Side-chain edits to a minibinder against a bacterial four-helix bundle

The surface covered by the binder lay along two helices of a bacterial four-helix bundle protein, where aromatic and aliphatic side chains sat among polar and charged ones. The binder, 80 residues long, faced it with its first two helices and adjoining loops. Nothing here was measured; every structure and outcome was computed.

Target sequence: MKTFRTFRLASKFYKLCRALPLKGTMRDQLLRAASSIALNLAEGRGKSSLKDQRRFFHIALGSLRECQAIFILEELEESPAYKVLDSLGAHLYRLIQNMQ

Starting binder sequence: SEEEALINYISGLDFMKNLIRQMIEQGTTKKSAIGVLSEAYGAVESEKVKALIKKLIKQISEIPESAVKSLFEKFLEEHQ

Backbone model:
Amino acid sequence: MKTFRTFRLASKFYKLCRALPLKGTMRDQLLRAASSIALNLAEGRGKSSLKDQRRFFHIALGSLRECQAIFILEELEESPAYKVLDSLGAHLYRLIQNMQ
Amino acid sequence: SEEEALINYISGLDFMKNLIRQMIEQGTTKKSAIGVLSEAYGAVESEKVKALIKKLIKQISEIPESAVKSLFEKFLEEHQ
Repeated sequence: MKTFRTFRLASKFYKLCRALPLKGTMRDQLLRAASSIALNLAEGRGKSSLKDQRRFFHIALGSLRECQAIFILEELEESPAYKVLDSLGAHLYRLIQNMQ
Repeated sequence: SEEEALINYISGLDFMKNLIRQMIEQGTTKKSAIGVLSEAYGAVESEKVKALIKKLIKQISEIPESAVKSLFEKFLEEHQ
């Protein structure tokens, strides 16, 4: 089984988030949300039913929206991580749309 | 470079640990845990982290469902 491209993008996003100048609770919240995107992508990919896949991909989307909010609140929209987050969102949106 | 390798190791291990913490919290099944770790194996850049993931996948495959949580907790303890 080859790599899941959207998962690889989520992994890259996580790595970039670690490099951001965030501290304390906000940093912990961002890293948790970022890893939650990856986790739910992998879980959704492994499900046999479309209903279960959609459920996990929608959870990943919620985590992605949480990441977006943190970037806006912390004024990090100019960072390379934000560009990757935007791309990740586009990929996730397409996954969800292609399911029905 | 040695510095880039260290950064990739630290970042990859931290990513792996966060995935494991969340799998414990969610009660992820043995089958799903192997799937998640297999995806992480393909995504991380550190050969040391890849080796840790591969070892953990093998260990999971050799134990019953009920023992997976304890194995994860031991892993997190060993790697702080």

Each mutant was made from, and compared with, the best design so far, called the template.

The first mutant, p.Glu39Trp, replaced a glutamate in binder helix 2 that lay against target Phe4, Phe7 and Ala42 and formed a salt bridge with Arg45. The prediction placed it above the template, and the edit was kept. Tryptophan gave up the salt bridge but packed against all four residues and target Thr3. This largely nonpolar patch probably rewarded an aromatic ring more than a charge pair.

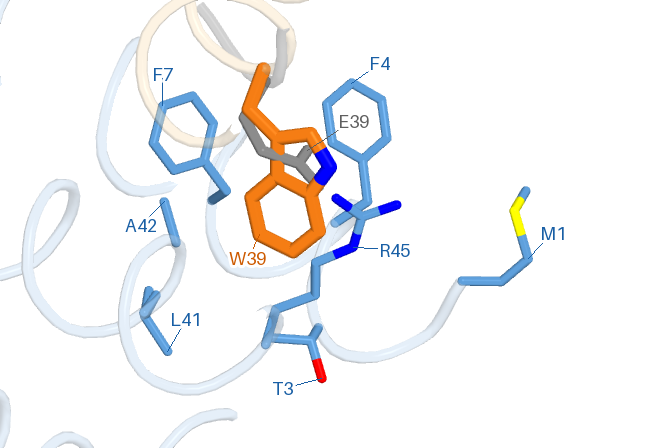
The p.Glu39Trp edit near target Phe4, Phe7 and Arg45, with the old side chain gray, the new one orange and target residues blue. Each close-up shows one of several predicted models, with close polar atoms joined by dashes; the text counts only contacts that most of the models share.

The edit p.Phe15Leu altered binder helix 1, where phenylalanine touched target Phe7, Ser11, Tyr14, Ser35 and Ala38. Of the two designs, the template was predicted to be much the better binder. Leucine no longer reached target Phe7 or Ala38, suggesting that it underfilled the site. Elsewhere, binder Met23 lost target Leu39, and target Glu43 exchanged a hydrogen bond from binder Thr28 for contact with binder Val36.

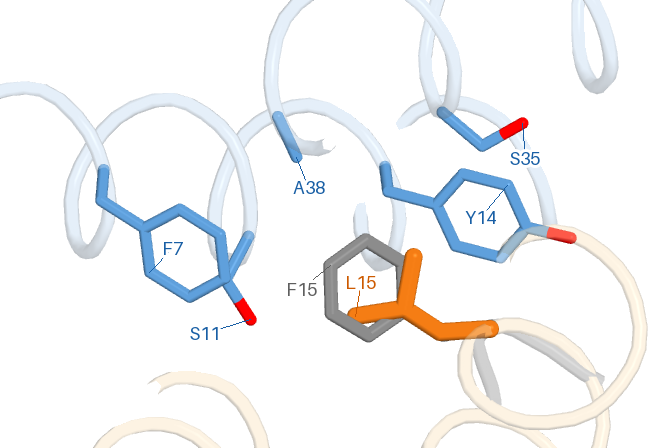
The p.Phe15Leu edit among target Phe7, Tyr14 and Ala38.

In p.Phe15Met, a flexible chain replaced the same ring beside target Phe7 and Tyr14. This mutant was computed to be a far worse binder. It had no reliably modelled placement, so its contacts could not explain the loss.

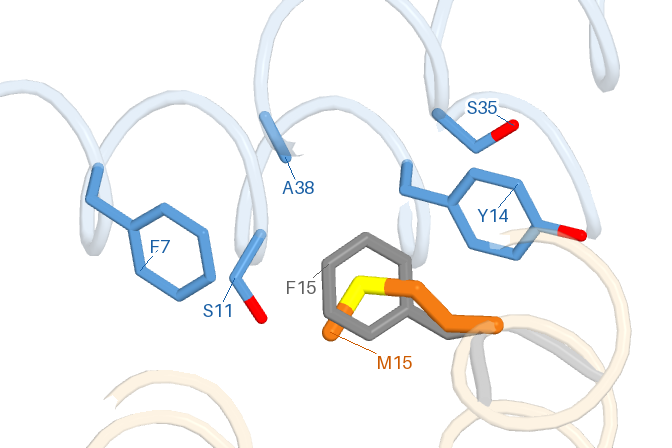
The p.Phe15Met edit with target Phe7, Ser11 and Tyr14.

The edit p.Gln26Arg changed a glutamine in binder helix 1 that hydrogen-bonded to target Glu43. The mutant was expected to bind better and became the template. Arginine formed a salt bridge with target Glu43, hydrogen-bonded to Asn40 and rested against Leu39, while binder Ser11 gained contact with target Lys15. A long chain with a positive tip apparently suited this meeting of nonpolar and acidic surface.

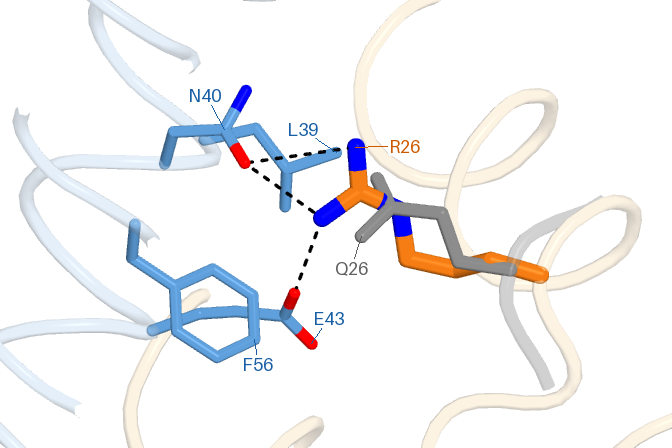
The p.Gln26Arg edit beside target Leu39, Asn40 and Glu43.

On this template, carrying Trp39 and Arg26, p.Phe15Leu again replaced the ring that spanned target Phe7, Tyr14 and Ala38. The prediction classed it as affinity-reducing. Leucine once more kept target Ser11, Tyr14 and Ser35 but lost Phe7 and Ala38. No other contacts changed this time, which strengthened the inference that the cost was local.

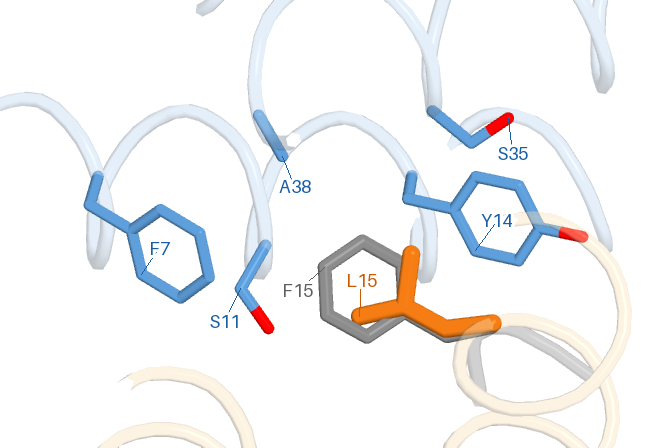
The p.Phe15Leu edit with target Phe7, Ser35 and Ala38.

The mutant p.Arg26Trp exchanged the binder arginine that engaged target Leu39, Asn40 and Glu43. Modelling put it far below the template. Tryptophan found no consistent partner, and binder Ser32 lost a hydrogen bond to target Glu43. Bulk evidently could not stand in for the charge and hydrogen bonding of arginine.

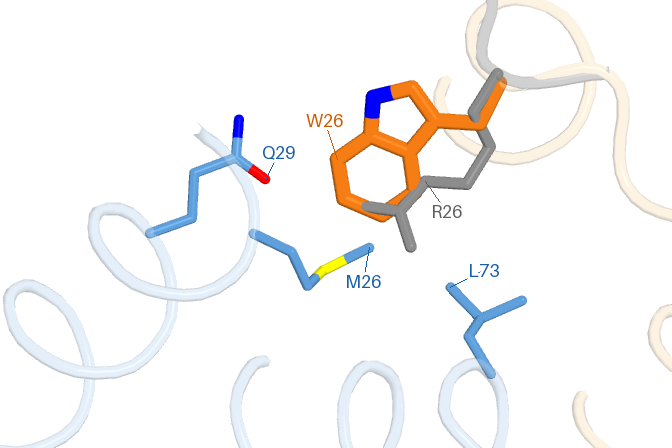
The p.Arg26Trp edit, with the old binder laid onto the new pose, and target Met26, Gln29 and Leu73.

With p.Phe15Ile, a beta-branched residue took the place of the binder ring lying against target Phe7, Ser11, Tyr14, Ser35 and Ala38. Between mutant and template, the predicted advantage lay heavily with the template. Isoleucine retained only target Ser11 and Tyr14, and the contacts of binder Met23, Thr28 and Val36 shifted as in the first leucine mutant. Hydrophobicity without the reach of a ring seemed insufficient.

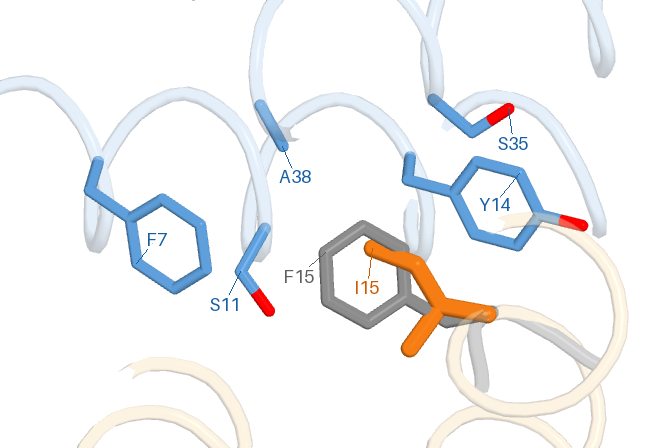
The p.Phe15Ile edit among target Phe7, Ser11 and Tyr14.

The edit p.Ala43Ser added a hydroxyl to a residue of binder helix 2 that touched target Phe7 and Arg8. It was computed to be a roughly neutral change and was not kept. Serine preserved both contacts, probably because it was nearly as small as alanine, but gained no hydrogen bond to the target.

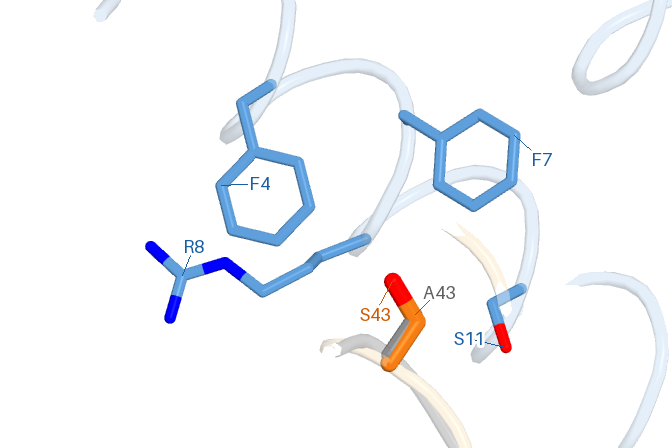
The p.Ala43Ser edit beside target Phe7 and Arg8.

In the loop after binder helix 1, p.Thr28Tyr replaced a threonine hydrogen-bonded to target Glu43. Expected binding was about the same, and the template stood. Tyrosine made no lasting target contact, and binder Ser32 also lost its bond to Glu43. Those two hydrogen bonds therefore appeared to contribute little.

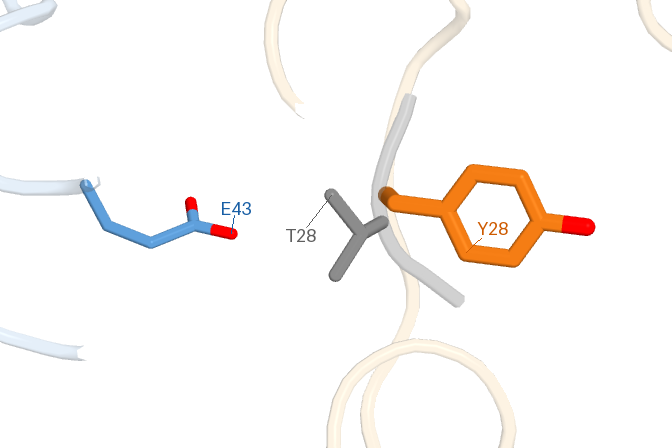
The p.Thr28Tyr edit near target Glu43.

The edit p.Met23Val shortened a side chain of binder helix 1 that rested on target Leu39. It was predicted to be strongly affinity-reducing. Valine only grazed that leucine. Its shorter reach was a likely cause, although beta-branched residues also tend to suit helices less well.

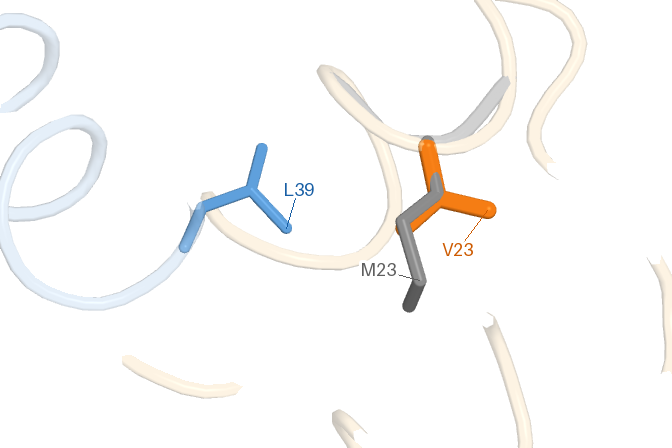
The p.Met23Val edit opposite target Leu39.

The mutant p.Asn18Gln lengthened an amide side chain in binder helix 1 that hydrogen-bonded to target Tyr14. The calculation set it about level with the template, which was retained. Glutamine packed against target Tyr14 and Ser35 without the hydrogen bond, and binder Trp39 picked up target Met1. The gains and the loss may have cancelled.

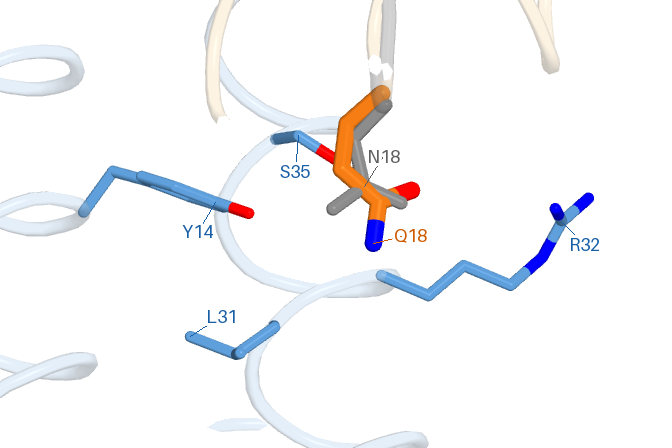
The p.Asn18Gln edit with target Tyr14 and Ser35.

The edit p.Leu19Ala trimmed a leucine of binder helix 1 that sat against target Ser35 and Leu39. Of the pair, the template was by far the better predicted binder. Alanine held no regular contact with the target. Binder Ser11, Ser32 and Ala43 also lost target Lys15, Glu43 and Arg8, respectively, while the backbone of binder Gly42 gained a hydrogen bond to that arginine. Such scattered changes suggested that the leucine helped to seat the whole binder.

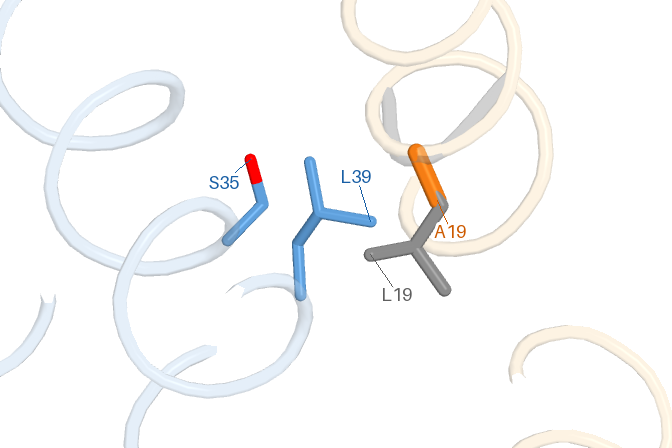
The p.Leu19Ala edit facing target Ser35 and Leu39.

In p.Thr28Met, a nonpolar chain replaced the binder loop threonine that bonded to target Glu43. Modelling marked the change as probably neutral, and it was not carried forward. Methionine lay against target Leu39 and Glu43, but binder Met23 lost the former and binder Ser32 the latter. The edit seemed merely to redistribute contacts.

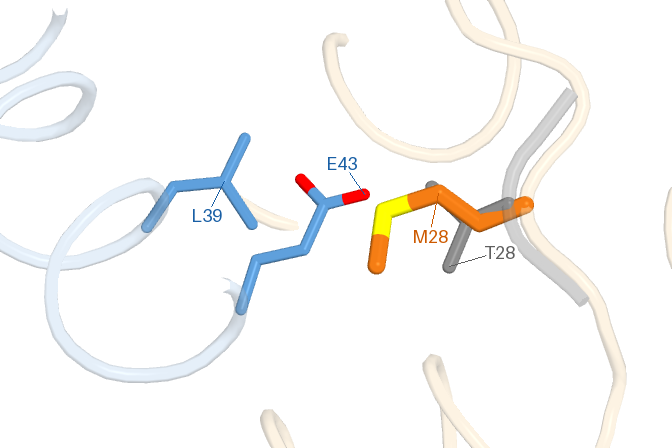
The p.Thr28Met edit near target Leu39 and Glu43.

The edit p.Gln22Asn removed one methylene from a glutamine in binder helix 1. That residue had hydrogen-bonded to target Ser35 and the backbone of Arg32 while packing against Arg32, Ser36 and Leu39. The mutant was expected to bind much worse. Asparagine kept target Ser35 and Leu39 but lost Arg32 and Ser36, and added packing of binder Arg26 against target Glu43 did not compensate. The amide probably needed the longer chain to span its partners.

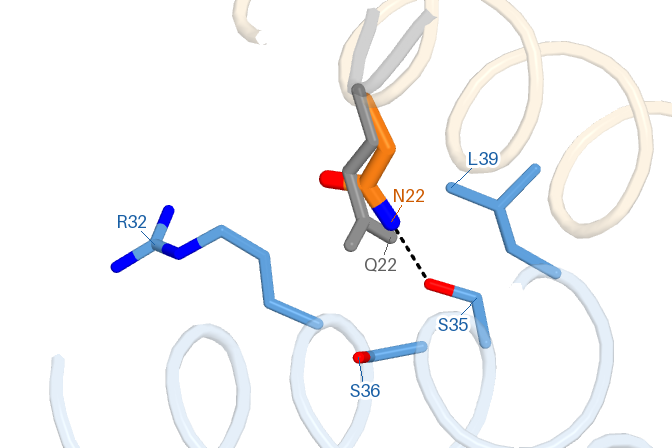
The p.Gln22Asn edit among target Arg32, Ser35, Ser36 and Leu39.

The mutant p.Trp39Phe changed the ring in binder helix 2 that covered target Thr3, Phe4, Phe7, Ala42 and Arg45. Predicted to be affinity-enhancing, it became the template. Phenylalanine kept all those partners and added target Met1, although binder Thr28 and Ser32 lost their hydrogen bonds to target Glu43. The smaller ring may have fitted more comfortably, but such similar contacts did not fully explain the gain.

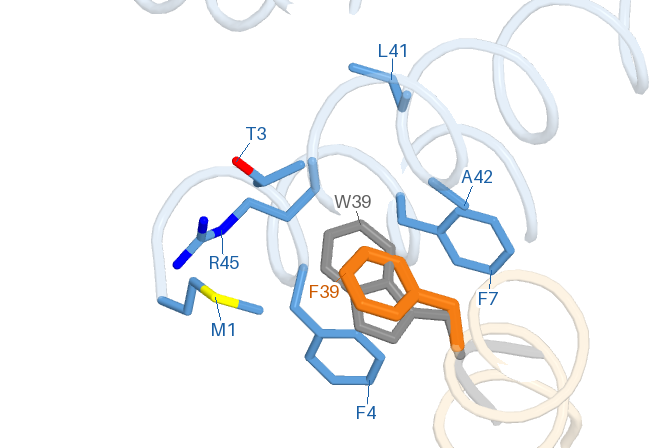
The p.Trp39Phe edit with target Met1, Phe4, Phe7 and Arg45.

The edit p.Phe15Glu put a carboxylate where the binder ring had met target Phe7, Ser11, Tyr14, Ser35 and Ala38. The prediction ranked it far beneath the template. No trustworthy bound arrangement emerged, so the reason remained conjectural, but losing the ring and burying a charge would both be expected to carry a cost.

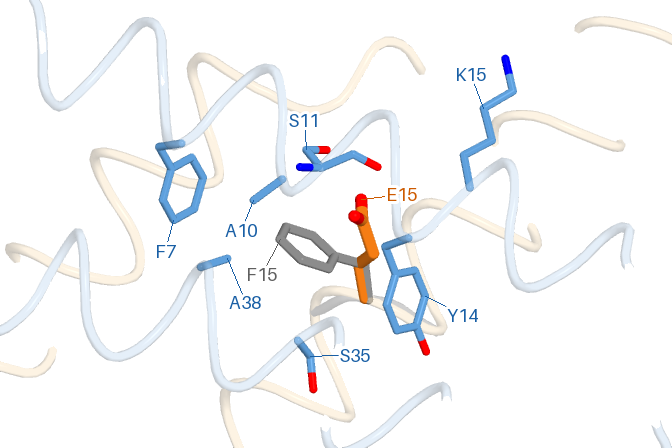
The p.Phe15Glu mutant laid onto the earlier design's pose, with target Phe7, Tyr14 and Ala38.

The best design overall carried p.Gln26Arg/p.Glu39Phe, with position 39 reached by way of tryptophan. It was predicted to bind far better than the starting design, and its interface was modelled with confidence.

Final binder sequence: SEEEALINYISGLDFMKNLIRQMIERGTTKKSAIGVLSFAYGAVESEKVKALIKKLIKQISEIPESAVKSLFEKFLEEHQ

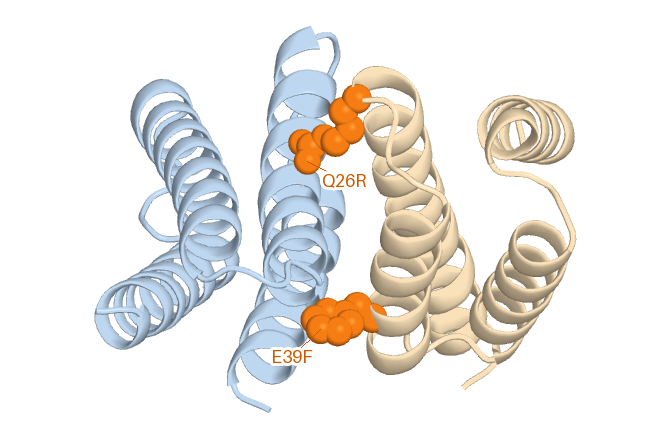
The final complex, with the target pale blue, the binder pale orange and side chains that differ from the start as orange spheres.

The predictions favored a binder that brought two aromatic rings against target Phe7. At binder position 15, phenylalanine outperformed leucine, isoleucine, methionine and glutamate. At position 39, phenylalanine surpassed tryptophan, which had surpassed glutamate. Around target Leu39, they favored side chains with reach: nonpolar Leu19 and Met23 on the binder, the long amide of Gln22, and Arg26 to pair with target Glu43. Binder positions 18, 28 and 43 tolerated the edits tried without benefiting. The changes to avoid, by these predictions, were removing the ring at position 15, shortening the side chains at 19, 22 or 23, and trading the positive charge at 26 for a bulky aromatic group.